The target is a DUF4352 domain-containing protein from Microbacteriaceae.

Target sequence: MRRWAAALGGTALVVAAWGTALVTPDDAEAERPFSVPVEIGDRGEGRNLAVTVTGIRAADAATIDGWDAEGPWLIVDLEAAAVQSDLRATLSHATLSVDGRTYRASERPPDSMFRSELAVGVPRSGSIAFELPEEALGDDVAVLSLGLEADPRLDSLIEVHFEPSTLDRIEEAELMSSGWAR

Starting minibinder sequence: GRLLRMALNLEEQRIELRRLAKIVQKYKPRAPQSPEAERKFEDALDQHEALFERKLRDKRAYYRALQ

All structures and outcomes below are computed predictions rather than measurements, and real binding may differ.

The first mutant changes binder Val24 to Gly in helix 1 and Asp46 to Glu in helix 2. Of parent and mutant, the better predicted binder is by far the parent. There, Val24 rests against target Val122 and Asp46 forms a salt bridge with target Arg182, whereas the mutant cannot be placed reliably. Glycine removes a hydrophobic contact and may loosen the helix, although the two substitutions are not separated here.

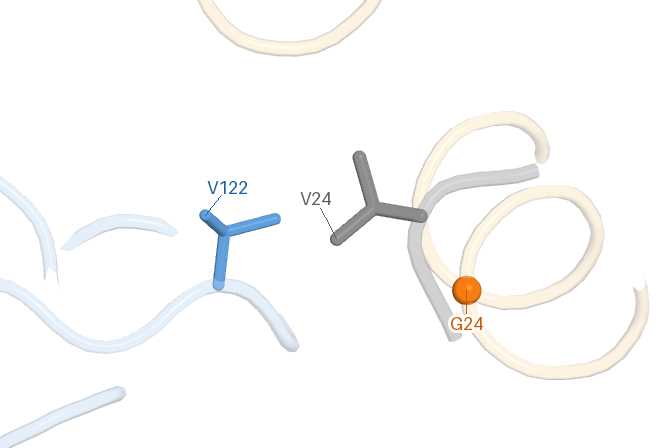
Val24 to Gly beside target Val122, with the old side chain in gray, the new residue in orange and the target in blue. Dashes in these pictures mark polar contacts in a single prediction; the text goes by what most predictions agree on, which may be fewer bonds.

With Phe52 to Trp in helix 2, predicted affinity is similar to that of the parent, which is retained. Either ring lies against target Glu117, Leu118, Ala119 and Trp180, so this patch appears to accept a larger aromatic group without rewarding it in this background.

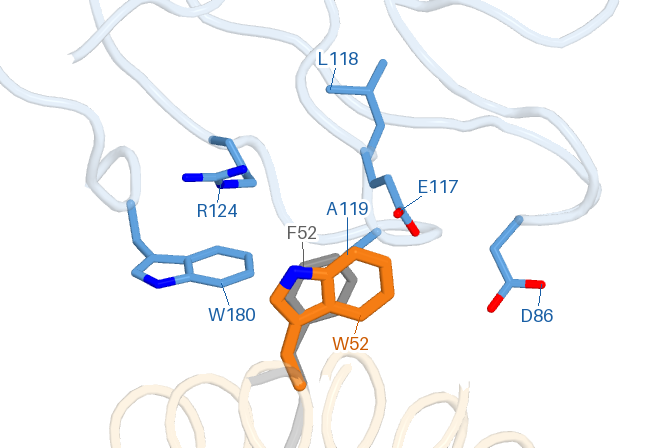
Phe52 to Trp among target Asp86, Glu117, Leu118, Ala119, Arg124 and Trp180.

For Phe41 to Trp with Phe52 to Glu, both in helix 2, the prediction is greatly reduced binding. No dependable complex emerges. The parent's Phe41 only grazes target Arg182, while Phe52 covers the patch around target Ala119 and Trp180. Placing a carboxylate on that largely nonpolar surface, beside the target's acidic Glu117, is the likelier cause, though Trp41 may contribute.

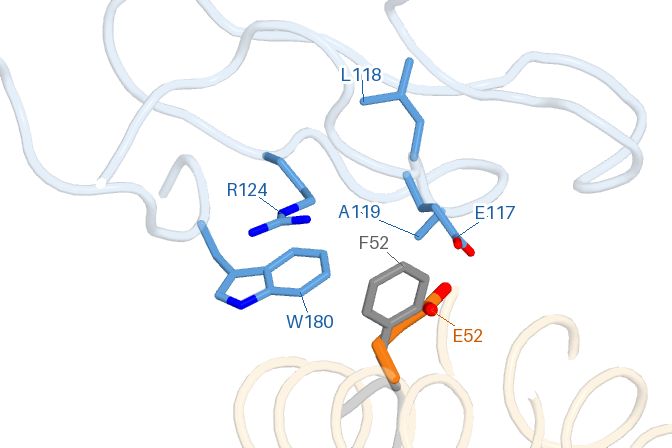
Phe52 to Glu with target Glu117, Leu118, Ala119, Arg124 and Trp180.

Between the parent and a mutant carrying Arg14 to Ala in helix 1 and Leu56 to Val in helix 2, neither is predicted to bind better. Ala14 gives up contact with target Asp86, and binder Arg18 leaves target Val120, but Val56 still reaches target Glu117. New contacts from binder Phe52, Lys55 and Lys59 to target Asp86 may offset the losses. The parent stays.

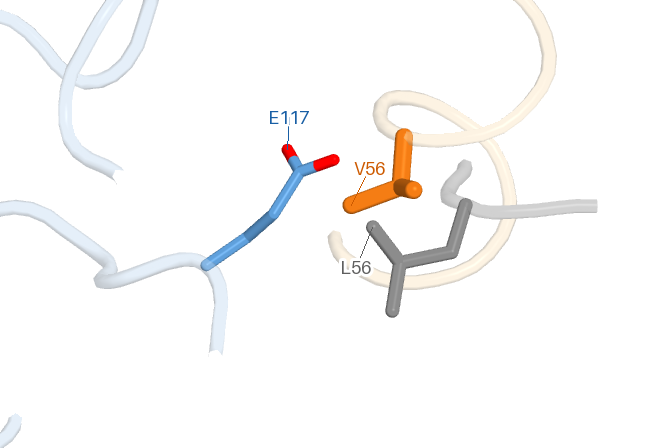
Leu56 to Val next to target Glu117.

Ala21 to Pro, in helix 1, gives a far lower predicted affinity than the parent's. The alanine lightly brushes target Val120 and Val122, and the mutant has no well-defined bound position. Proline cannot donate a backbone hydrogen bond, so it probably distorts the stretch of helix from which binder Arg18 and Gln25 bond to the backbone of target Gln84 and Gly121, respectively.

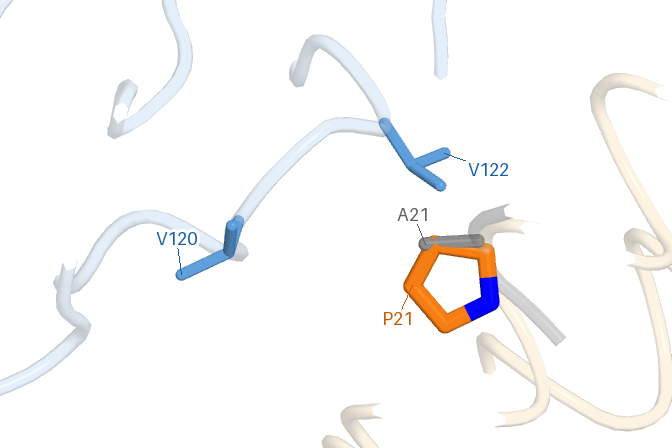
Ala21 to Pro near target Val120 and Val122.

Changing His48 to Asn in helix 2 is expected to reduce binding sharply. The histidine sits against target Val122 and Trp180, and without it the binder finds no convincing placement. Asparagine can mimic some of histidine's hydrogen bonding, which suggests that the ring's size and flat surface matter here.

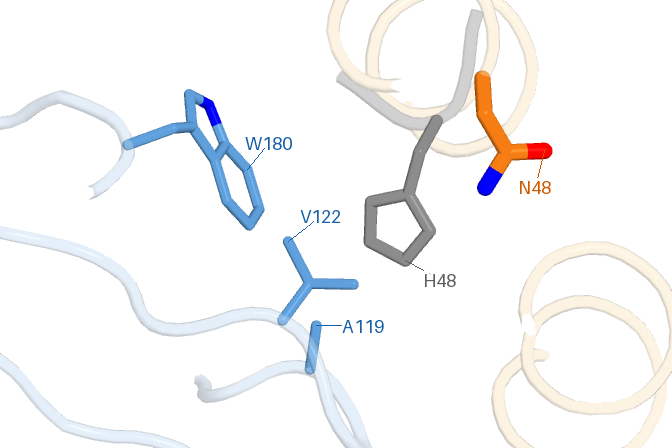
His48 to Asn with target Ala119, Val122 and Trp180.

Of the parent and the helix 2 mutant Leu56 to Gln, the better predicted binder is the mutant, which becomes the new parent. Both side chains touch target Glu117, but the binder shifts. Its Phe52 now meets target Asp86, its Lys59 hydrogen-bonds to that residue's backbone, and its Arg60 replaces Lys59 in a salt bridge with Glu117. A polar amide may suit this acidic neighbourhood, though the benefit could lie in the wider rearrangement.

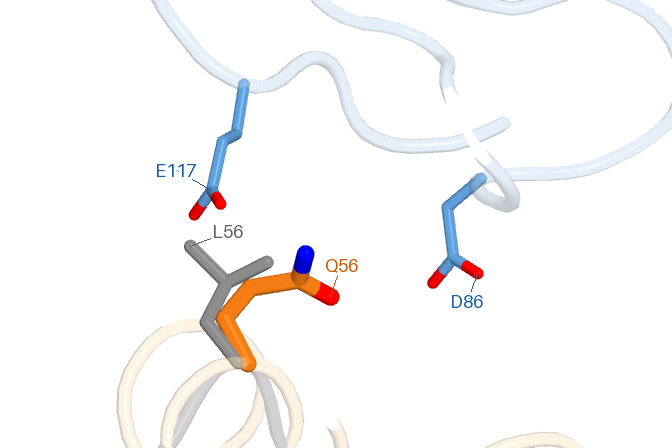
Leu56 to Gln beside target Asp86 and Glu117.

Combining Phe41 to Thr and Tyr63 to Lys in helix 2 yields lower predicted affinity than the new parent's. In that parent, Phe41 leans on target Arg182 and Tyr63 on target Leu87; neither replacement holds a steady contact. The binder moves and gains interactions, including a salt bridge from its Glu49 to Arg182, but its Val24 leaves target Val122, and its Phe52 and Lys55 lose their hold on target Asp86. The lost packing plausibly outweighs the gains.

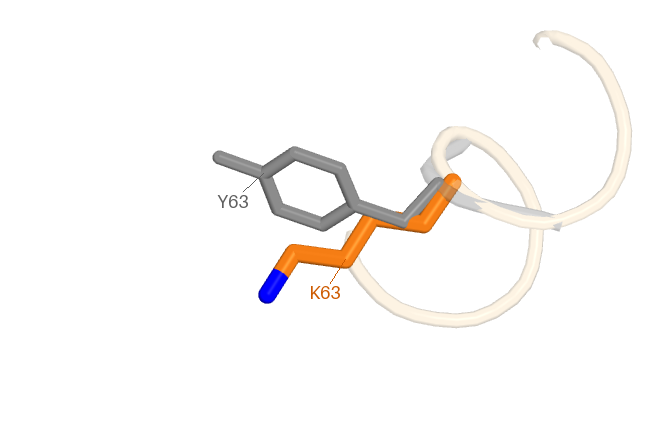
Tyr63 to Lys, with no target residue near enough to be drawn.

For Leu45 to Phe with Phe52 to Trp, both in helix 2, the prediction is enhanced binding, and both are carried forward. Whereas Leu45 touches target Arg182, Phe45 spreads across target Val122, Trp180, Ala181 and Arg182. Trp52 keeps target Glu117, Ala119 and Trp180 and exchanges Asp86 and Leu118 for Arg124. As the binder shifts, its Lys55 and Lys59 release target Asp86, and Lys59 pairs again with Glu117 while Gln56 draws away. Since Trp52 alone is neutral in the starting design, the broader packing of Phe45 is a reasonable explanation, but the rings may act together.

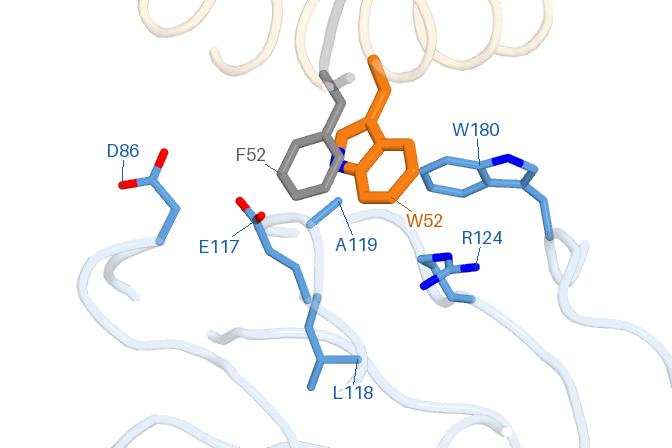
Phe52 to Trp surrounded by target Asp86, Glu117, Leu118, Ala119, Arg124 and Trp180.

When Gln56 to Met and Lys59 to Arg are made in helix 2, neither mutant nor parent is the better predicted binder, and the parent is kept. Met56 contacts target Glu117 more fully and Arg59 preserves the salt bridge to it, while binder Trp52 loses target Arg124. Either positive side chain seems adequate at position 59.

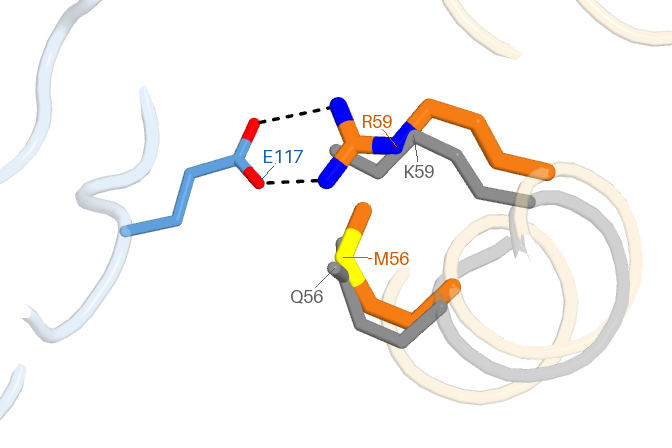
Gln56 to Met and Lys59 to Arg around target Glu117.

Tyr62 to Phe, late in helix 2, leaves predicted affinity close to the parent's and is not adopted. Neither ring engages the target steadily, so the hydroxyl group has no evident role at the interface.

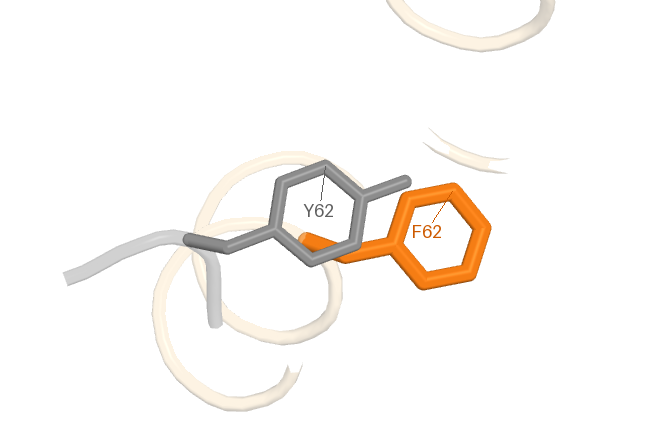
Tyr62 to Phe, with no target residue within drawing distance.

Pairing Lys55 to Tyr with Tyr62 to Phe in helix 2 is predicted to do little to binding, so the parent remains. Unlike the parent's lysine, Tyr55 lies against target Asp86 and hydrogen-bonds to it, while position 62 stays unengaged. However, binder Asp46 loses target Arg182 and binder Trp52 loses target Arg124, which may cancel the local gain.

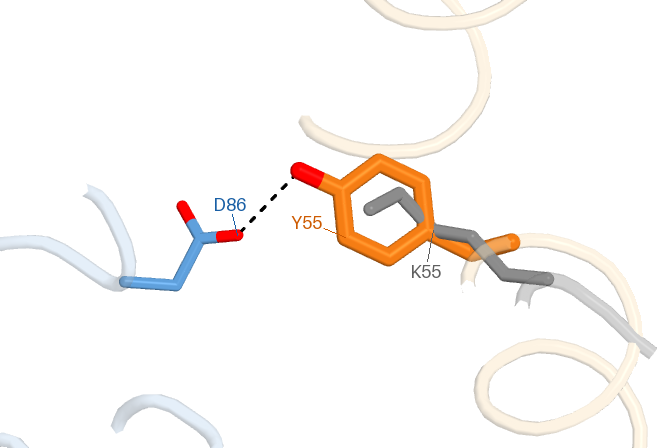
Lys55 to Tyr beside target Asp86.

Of the parent and the helix 2 mutant Glu42 to Asp, neither has the predicted advantage, and glutamate is kept. The shorter acid still forms a salt bridge with target Arg182, which binder Phe41 now also contacts. The long, flexible arginine can presumably accommodate either length.

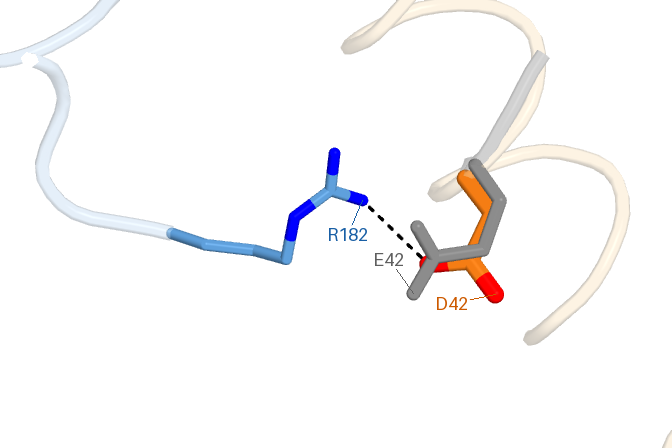
Glu42 to Asp next to target Arg182.

Made alone, Gln56 to Met in helix 2 gives a computed affinity similar to the parent's and is set aside. Methionine presses against target Glu117, which glutamine only skims. The extra contact brings no clear benefit, and in this background a polar residue at position 56 appears unnecessary.

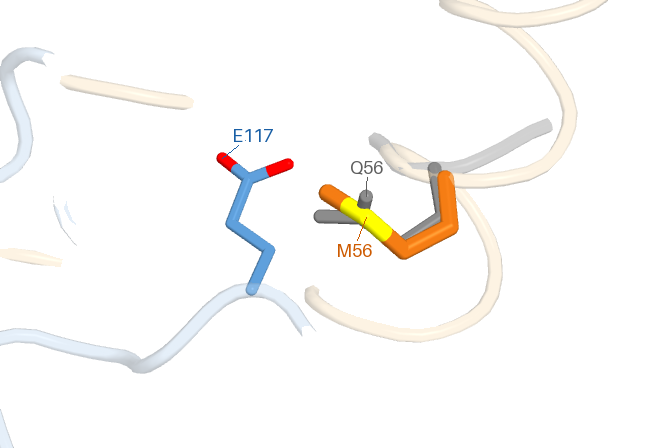
Gln56 to Met beside target Glu117.

For Arg18 to Asn in helix 1 with Glu49 to Asp in helix 2, the prediction is reduced binding. Arg18 hydrogen-bonds to the backbone of target Gln84 and lies along target Val120, whereas the shorter Asn18 scarcely reaches Val120. Asp49 keeps contact with target Trp180 and adds a hydrogen bond to it, but the binder shifts and its Phe45 loses target Val122 and Ala181. Either shortening could be responsible.

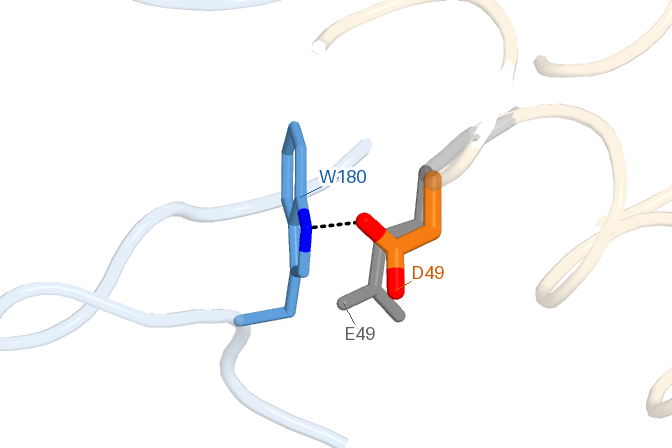
Glu49 to Asp with target Trp180.

Between the parent and Asp46 to Gln in helix 2, the prediction favors neither, and aspartate stays. The neutral amide forfeits the salt bridge to target Arg182 without forming another steady contact. That bridge seems dispensable, perhaps because binder Glu42 pairs with the same arginine.

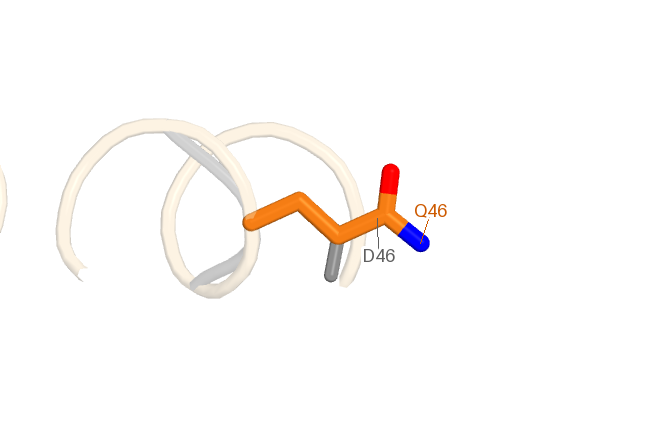
Asp46 to Gln, with no target residue close enough to appear.

With Glu42 to Phe and Glu49 to Pro in helix 2, predicted affinity falls far below the parent's. The salt bridge from position 42 to target Arg182 and the contact from position 49 to target Trp180 both disappear. The binder takes a different position, with Phe42 against target Phe34 and Arg47. A proline within the helix and the loss of an acidic partner for Arg182 could each undermine the original arrangement.

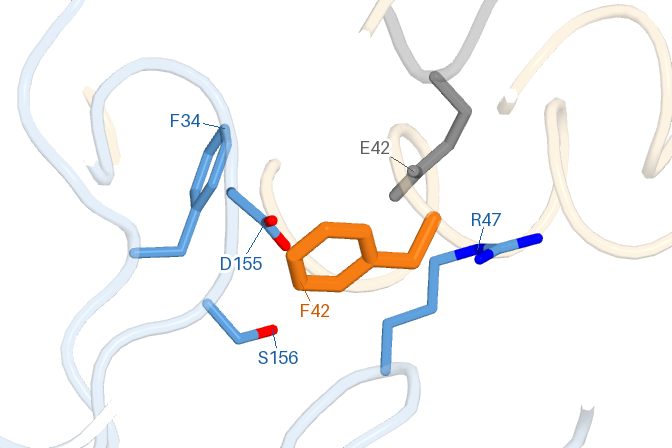
Glu42 to Phe with target Phe34, Arg47, Asp155 and Ser156.

Glu11 to Ile, in helix 1, is expected to leave binding much as it is, and is not retained. Neither residue contacts the target consistently. Elsewhere, binder Phe41 gains contact with target Arg182 while binder Asp46 loses its salt bridge to it, an exchange that contacts at position 11 do not explain.

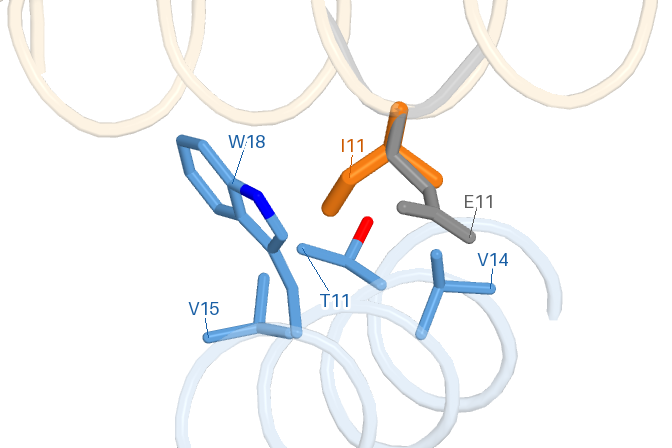
Binder Glu11 to Ile with target Thr11, Val14, Val15 and Trp18.

The best design overall carries Leu45 to Phe, Phe52 to Trp and Leu56 to Gln. It is predicted to bind better than the starting design, and its interface is modelled with confidence.

Final sequence: GRLLRMALNLEEQRIELRRLAKIVQKYKPRAPQSPEAERKFEDAFDQHEALWERKQRDKRAYYRALQ

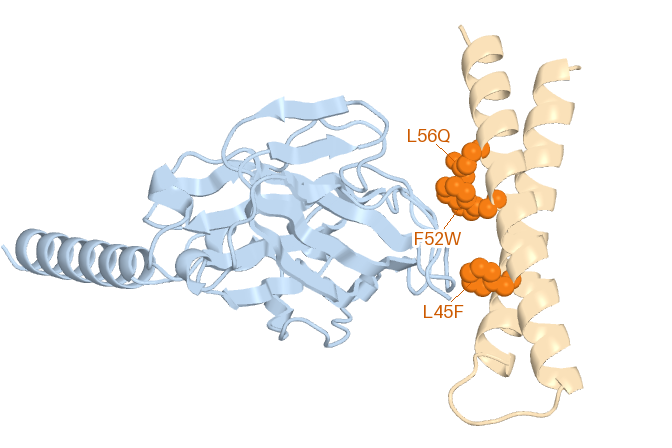
The whole final complex, with the target in pale blue, the binder in pale orange and the side chains that differ from the start as orange spheres.

The predictions favor a binder that presents a row of rings along helix 2, with Phe45, His48 and Trp52 covering the target surface around Ala119, Val122 and Trp180, and binder Glu49 also resting on Trp180. Complementary charges flank this core: an acid of either length at binder position 42 faces target Arg182, and lysine or arginine at position 59 faces target Glu117. Glutamine is preferred to leucine at position 56, although methionine serves as well in the final background. On helix 1, the favored design keeps hydrophobic Val24 against target Val122, and the long hydrogen-bond donors Arg18 and Gln25 within reach of the target's loop backbone.

Binder positions 11, 46, 55 and 62 tolerate the substitutions tried, without predicted gain. The predictions argue most directly against proline at position 21 and asparagine in place of His48. Paired substitutions also caution, with less certainty about the cause, against glycine at 24, proline at 49, an acid at 52, shorter side chains at 18 and 49, and removal of the rings at 41 and 63.